# Side-chain changes in a minibinder against a Micromonospora acyltransferase

The starting design is a helical, 69-residue minibinder modelled against 1-acyl-sn-glycerol-3-phosphate acyltransferase from Micromonospora.

Target sequence: MLNEVLRPIVSPVARALYRPVIEGAENVPRRGPVILAANHLSFAENWLIPIATPRSVRYLVKIEYLRTPSLGGRMAGWFFSELGFVGVQRGGPRDATSSSLEAAMGVLRAGRAFAIYPEGTRSLDGRLYRGKTGVARLSLATGAPVVPIGIIGTEVMQPVGVRVPRRRPVTVRFGTPMTFDEYRDSQDPADWRTVTDKIMVAISELSGQEYVDAYQKR

Starting design: MEELARRVVDEARERGMSTFEMFVLAGEAFFEEMAANGELARLSDDEMMERMIRFFEAVEREAERQRRQ

Predicted structure:
């Protein structure tokens, strides 16, 4: 696994390419389940978080990306798996949430780190949008703490015909772990909303983004 | 992406890289190119993963083409 086997090899190369500034990585619990909740600005977060985090990290991905049958497809699937992606079979819209939550619960009950972007999609304008309540449901059902993460500088705005010079340093900021013991096991959607909003405030403070209390239109 | 795939295969051949090492090089080249052209921010995660799969398949095809010459 990249997070366990290849980290000592891949991390120095990735650090040379992206030159990330990492702050607060010591805030991540060394053992036990933890939810890493981050803003999302580009694809780059999917590998910056595993590199910056001092333990193996898991994400969810469509199972099809791990099972492409060509040699090239199998090698790409290997890269995704080494980054920590776990395949999930997604059904129709109603079923996609349930199977994603089940897969994430499995990661957390195994005592592993699970990364989630509560916005559900990357921000298209650089602002931080209202989080979906899945992050709260996972924390409240498992007791896993949430470490909020603010990521800065992973978006690239580039006019046609101008090559970006070497990328500006990106920053990954880990916040203090949050627990929600007073809401433990709550099945009340209002509690899920309250907990999610607290997580999003913490993310916005770390990332410096303007917070928009609405779901981003796709 | 065909041109980038050809450059990856050419470099791997010049450096005597294994198939595995070539795909490690391909991954690095892919992300550098996507960062340089702004696609990391523009494309969704699904679109990026699909693009990477297609790119690795292009690298495979180019490597096959060069072996047959």
């Amino acid at each position: 696994m990249l997070n366990e086997v290849l980290r000592p090899i891949v991390s120095p190369v990735a650090r040379a390419l992206y030159r990330p500034v990492i702050e607060g990585a010591e805030n991540v619990p060394r053992r036990g389940p933890v939810i890493l909740a981050a803003n999302h600005l580009s694809f780059a977060e999917n590998w910056l978080i595993p590199i910056a985090t001092p333990r193996s990290v898991r994400y969810l991905v469509k199972i099809e990306y791990l099972r492409t049958p060509s040699l090239g497809g199998r090698m790409a699937g290997w890269f995704f798996s080494e980054l920590g992606f776990v395949g999930v079979q997604r059904g129709g819209p109603r079923d996609a949430t349930s199977s994603s939550l089940e897969a994430a619960m499995g990661v957390l009950r195994a005592g592993r780190a699970f990364a989630i972007y509560p916005e559900g999609t990357r921000s298209l304008d650089g602002r931080l949008y209202r989080g979906k309540t899945g992050v709260a449901r996972l924390s409240l059902a498992t007791g896993a703490p949430v470490v909020p993460i603010g990521i800065i500088g992973t978006e690239v705005m580039q006019p046609v015909g101008v090559r970006v010079p070497r990328r500006r340093p990106v920053t990954v900021r880990f916040g203090t772990p949050m627990t929600f013991d007073e809401y433990r096991d709550s099945q009340d959607p209002a509690d899920w909303r309250t907990v999610t909003d607290k997580i999003m405030v913490a993310i916005s403070e770390l990332s410096g983004q303007e917070y928009v209390d609405a779901y981003q239109k796709r | 992406m065909e041109e980038l795939a050809r450059r990856v295969v050419d470099e791997a051949r010049e450096r005597g890289m294994s198939t595995f090492e070539m795909f490690v090089l391909a991954g690095e080249a892919f992300f550098e190119e996507m960062a340089a052209n702004g696609e990391l921010a523009r494309l969704s995660d699904d679109e990026m993963m699909e693009r990477m799969i297609r790119f690795f398949e292009a690298v495979e095809r180019e490597a096959e083409r060069q072996r047959r010459q």

Binder helix 2 lies against hydrophobic target residues, including V13, W47, M75 and W78. Helix 3 and the following loop use their backbone to hydrogen-bond with target F43 and R122. Helix 4 covers target F43, Y65, F79 and F80, with polar contacts at either end.

All structures and effects described here come from computation, not experiment. Each step modifies the working design, meaning the best so far, and changed positions always belong to the binder.

## Step 1: E28R/L40F

E28 in helix 2 touches target V13, while L40 in helix 3 rests against target F43 and shares a backbone hydrogen bond with it. The pair is predicted to improve binding greatly and is carried forward. R28 still meets V13. F40 keeps the leucine's contacts and adds target A44 and W47; binder A35 gains target Y18, while binder F31 leaves F43. The larger ring may fill this hydrophobic patch better, although neither change is tested alone.

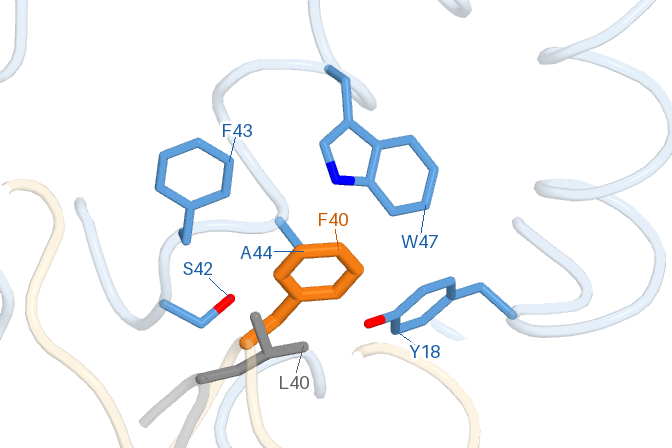
L40F beside target Y18, S42, F43, A44 and W47, with the old side chain gray, the new one orange and target residues blue. The close-ups each come from a single predicted structure, whose polar contacts are dashed; the discussion ignores those that don't recur across predictions.

## Step 2: F31A/E60D

F31 in helix 2 contacts target V13, A14 and W47. E60 in helix 4 touches target L71 and hydrogen-bonds to the G72 backbone. The variant scores below the working design and is dropped. A31 reaches only W47, and D60 keeps L71 but loses the hydrogen bond. Both replacements are probably too short for the original interactions.

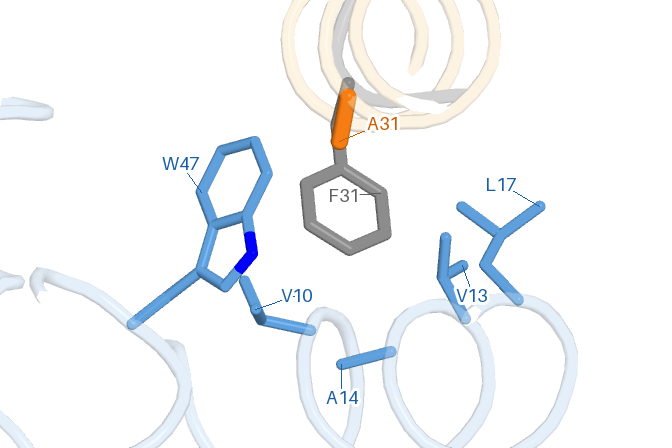
F31A with target V10, V13, A14, L17 and W47.

## Step 3: G27A/I53T

G27 in helix 2 grazes target F79, and I53 in helix 4 sits among target Y65, T68 and F80. The combination is computed to be unfavorable and is not kept. A27 makes fuller contact with F79, but T53 retains only T68, and binder D46 loses Y65. Reduced hydrophobic packing at 53 plausibly outweighs the added methyl group at 27.

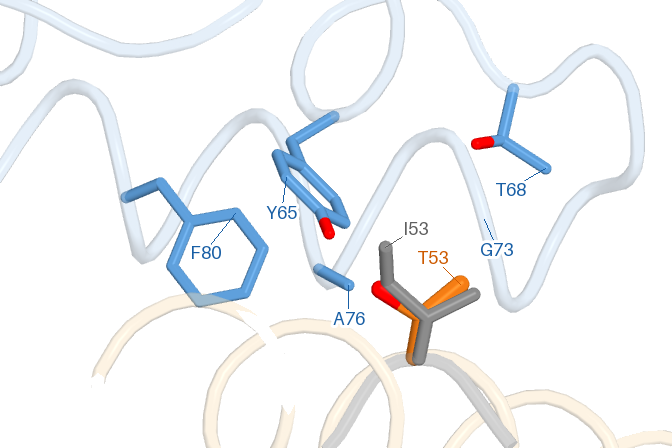
I53T with target Y65, T68, G73, A76 and F80.

## Step 4: F31M/M48I/E57Q

F31 lies against target V13, A14 and W47. In helix 4, M48 touches target F43, while E57 meets target G72 and hydrogen-bonds to S70. Predicted to be beneficial, these changes enter the working design. M31 trades A14 for target V10, I48 stays on F43, and Q57 preserves the S70 bond. Binder E60 also gains packing against G72. Flexible methionine may suit the target's nonpolar helix face, but the three contributions cannot be separated.

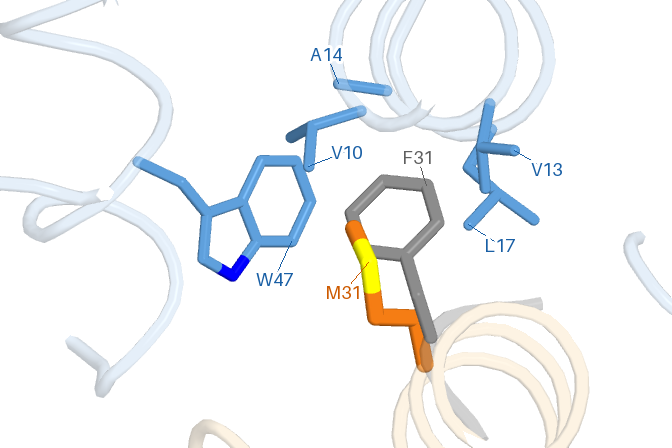
F31M with target V10, V13, A14, L17 and W47.

## Step 5: E32A/F40D/F56M

E32 in helix 2 only brushes target V13 and L17. F40 engages target F43 and W47, and F56 in helix 4 covers target G72, M75 and A76. The set is predicted to be strongly deleterious and is discarded. The variant cannot be placed reliably, so its contacts are unknown. A carboxylate in the aromatic surroundings of position 40 is one likely cost.

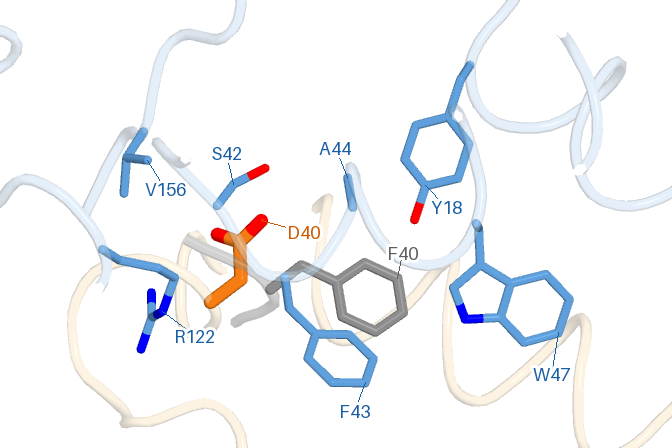
F40D with target Y18, S42, F43, A44, W47, R122 and V156.

## Step 6: M31A/E60K

M31 touches target V10, V13 and W47, while E60 hydrogen-bonds to target S70 and the backbone of L71 and G72. This variant scores far below the working design, which stands. No dependable arrangement emerges. Alanine probably sacrifices nonpolar contact, and lysine cannot accept hydrogen bonds from the backbone amides exposed at the start of a target helix.

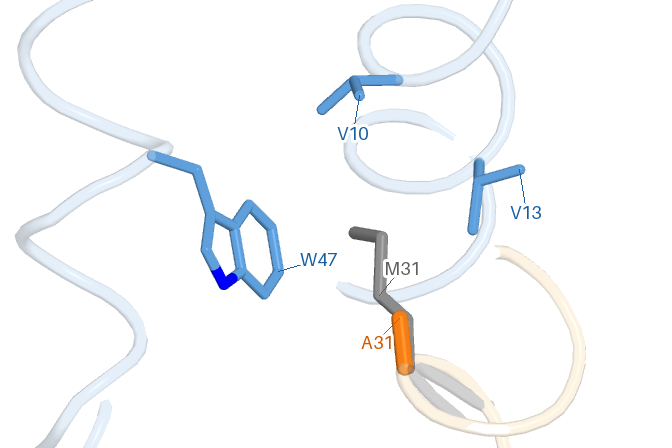
M31A overlaid on the working design's pose, with target V10, V13 and W47.

## Step 7: L43V/D45F/E60Y

The backbone of loop residue L43 bonds to target R122. D45 in helix 4 hydrogen-bonds to target H40 and N46, and E60 to target S70, L71 and G72. The changes are predicted to impair binding severely and are rejected. The binder's placement becomes uncertain, perhaps because bulky rings replace carboxylates at two polar sites.

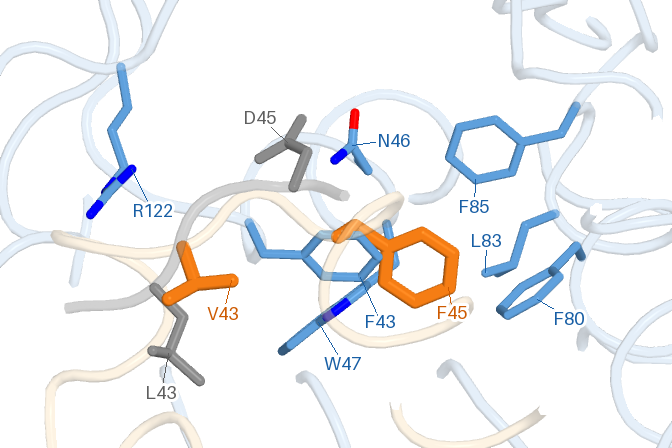
D45F and L43V overlaid on the working design's pose, with target residues including F43, N46, F85 and R122.

## Step 8: F40M/D45K

F40 contacts target F43 and W47; D45 also touches F43 while bonding to target H40 and N46. The pair is computed to be highly unfavorable and is set aside. The modelled complex is too uncertain to interpret. Lysine may be too long and wrongly charged for the aspartate's site, and losing the ring at 40 could add to the cost.

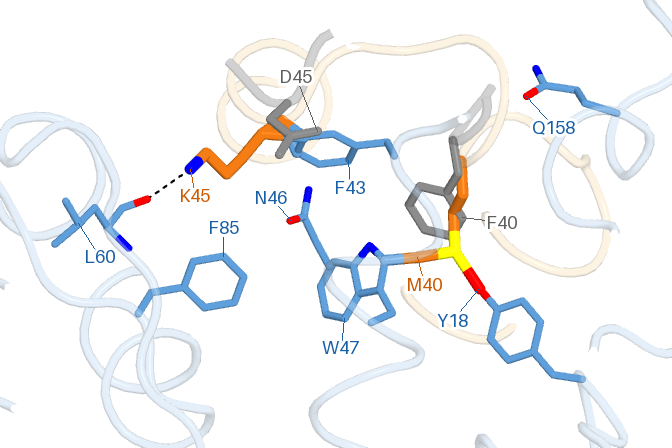
F40M and D45K with target Y18, F43, N46, W47, L60, F85 and Q158.

## Step 9: F23Y/A36S/E60L

In helix 2, F23 meets target L71, G72 and M75, and A36 skims target Q158, P159 and V162. E60 bonds to target S70, L71 and G72. Together the changes are predicted to be very harmful, and none is retained. No trustworthy binding geometry results. Leucine's side chain cannot hydrogen-bond, which may matter, as may the new hydroxyl in the nonpolar setting of position 23.

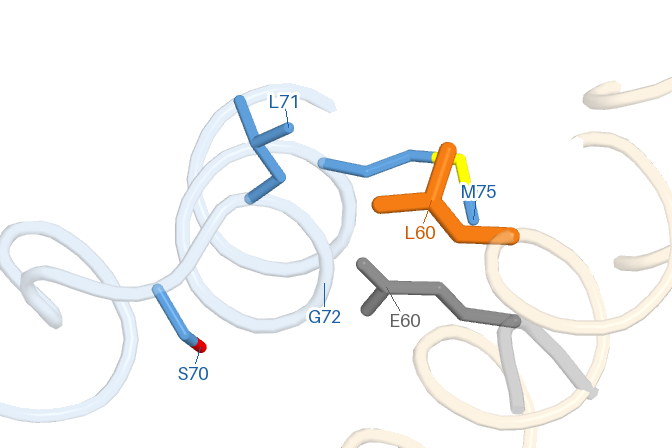
E60L with target S70, L71, G72 and M75.

## Step 10: A35E/L43P

A35 in helix 2 touches target L17, and the L43 backbone bonds to target R122. The variant scores below the working design and is not adopted. E35 adds a hydrogen bond to target Y18 and a salt bridge to R168, and nearby binder residues gain hydrogen bonds too. However, P43 loses the R122 bond, and binder D46 loses its bond to target Y65. Proline may constrain the loop enough to outweigh the gains.

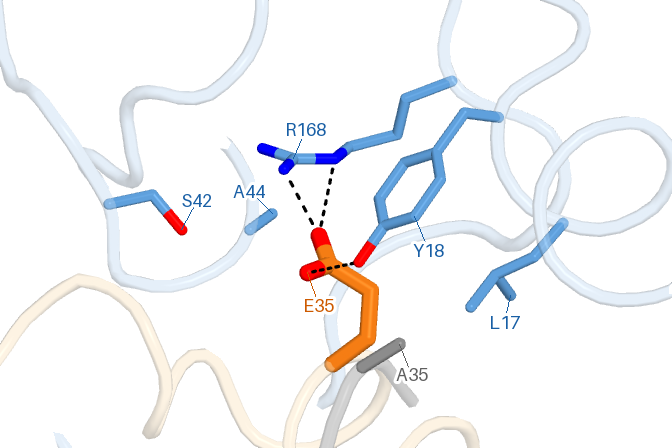
A35E with target L17, Y18, S42, A44 and R168.

## Step 11: A35D/F40H

A35 rests on target L17, and F40 on target F43 and W47. The pair is predicted to impair binding greatly, leaving the working design unchanged. The variant's position on the target is unresolved. Both changes bring polar groups to hydrophobic contacts, where shedding water is probably costly.

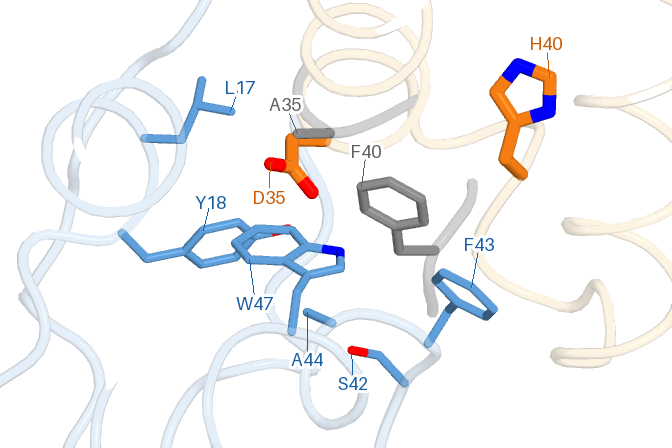
F40H and A35D overlaid on the working design's pose, with target L17, Y18, S42, F43, A44 and W47.

## Step 12: R42S/E50A

R42 in helix 3 bonds through its backbone to target R122. E50 in helix 4 lies against target Y65 and hydrogen-bonds to it. These changes are computed to be unfavorable and are dropped. S42 preserves the backbone bond, whereas A50 scarcely reaches Y65, making the lost tyrosine interaction the likelier cause.

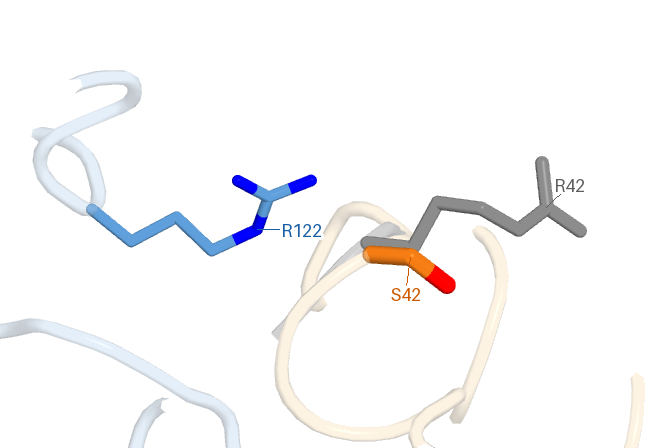
R42S with target R122.

## Step 13: E32D/F40W/M52K

E32 lightly contacts target V13 and L17, F40 meets target F43 and W47, and M52 in helix 4 leans on target F79 and F80. Predicted to be severely deleterious, the set is rejected. No reliable complex is obtained. Lysine would put a charge against two phenylalanines, and tryptophan may be too large at 40.

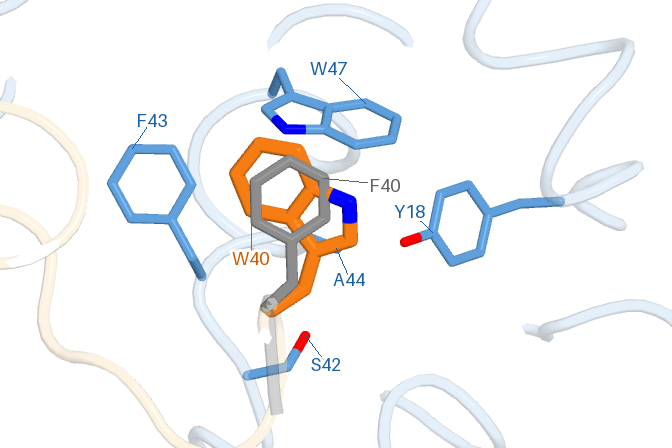
F40W overlaid on the working design's pose, with target Y18, S42, F43, A44 and W47.

## Step 14: R42K/I53L

The R42 backbone bonds to target R122, while I53 nestles among target Y65, T68, A76 and F80. The variant scores far below the working design and is discarded. K42 keeps the bond and adds target M157. L53 touches only target T68 and G73, and binder E50 loses its Y65 hydrogen bond, although the binder D46 backbone gains one. As in step 3, position 53 leaves both aromatic partners, suggesting that isoleucine's shape matters as well as its hydrophobicity.

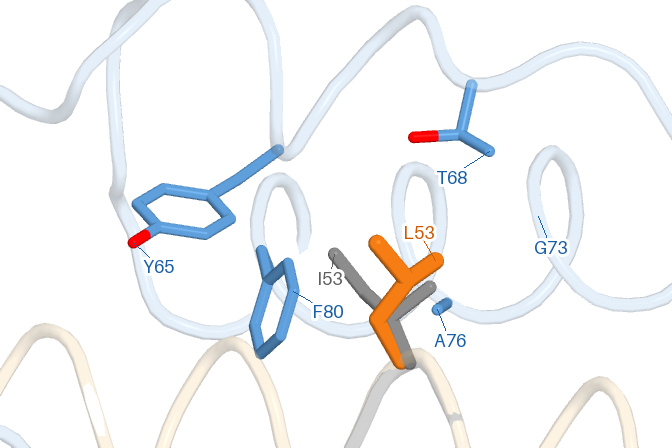
I53L with target Y65, T68, G73, A76 and F80.

## Step 15: D46E/I48T

Early in helix 4, D46 forms a salt bridge with target K62 and a hydrogen bond with Y65, while I48 touches target F43. The pair is predicted to be helpful and joins the working design. E46 keeps the salt bridge and lies against K62 and Y65, without the hydrogen bond. T48 stays on F43. Binder M34 gains target F43 and A44, and binder M31 gains target A14, but F40 loses its F43 and W47 contacts. The benefit may reflect glutamate's longer reach or this local repacking.

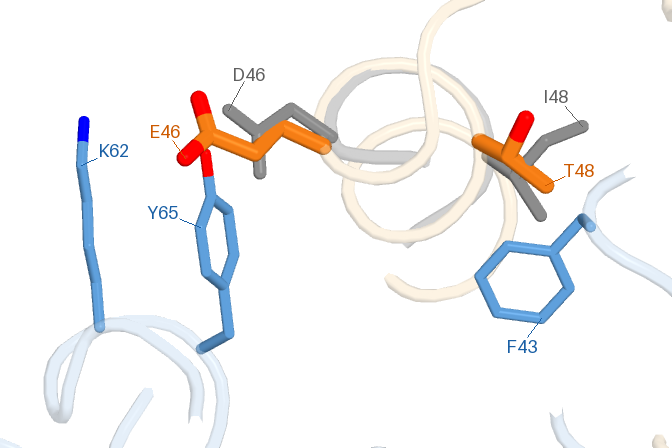
D46E and I48T with target F43, K62 and Y65.

## Step 16: F20E/R42P

F20 in helix 2 contacts target M75 and W78, and R42 now touches target V160. The combination is computed to be strongly unfavorable and is not kept. The binder has no well-defined placement. Glutamate probably suits the nonpolar patch poorly, and proline may distort helix 3.

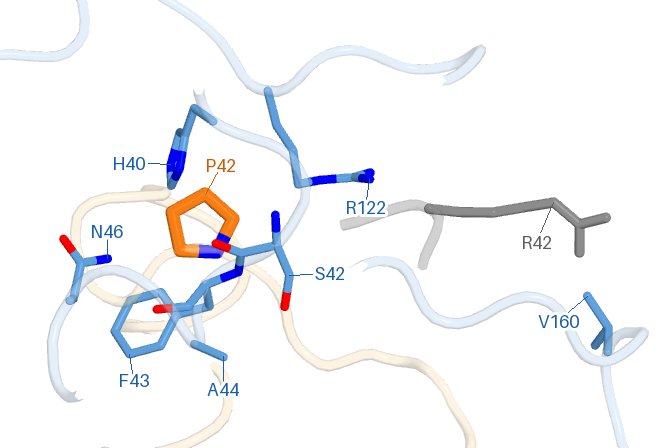
R42P overlaid on the working design's pose, with target residues including F43, R122 and V160.

## The final design and what the target favors

The best design comes from step 15, carries E28R/F31M/L40F/D46E/M48T/E57Q and scores far above the start, with a confidently predicted interface.

Final sequence: MEELARRVVDEARERGMSTFEMFVLAGRAFMEEMAANGEFARLSDEETMERMIRFFQAVEREAERQRRQ

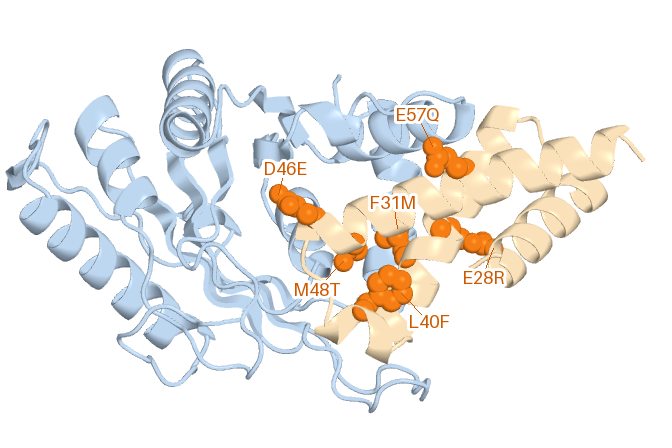
The final complex, with the target pale blue, the binder pale orange and side chains that differ from the start as orange spheres.

Because the changes come in groups, preferences at single positions are inferences. The predictions favor a broad hydrophobic face: binder F20, F23 and F56 around target M75, M31 and M34 against target W47, and M49, M52 and I53 around target F80. Isoleucine appears preferable to leucine or threonine at 53. Phenylalanine is favored at 40, although its early contacts are absent from the final model and so cannot fully explain that preference.

Around this face, the predictions favor acidic binder residues with specific target partners: D45 with H40 and N46, E46 with K62, E50 with Y65, and E60 with the G72 backbone. Binder position 57 accommodates glutamine and 48 accommodates threonine, while the backbone at 41 and 43 holds target R122.

The predictions argue against alanine at 31, new charges at hydrophobic positions 20, 40 and 52, acids at 35, proline at 42 or 43, and replacing D45 or E60.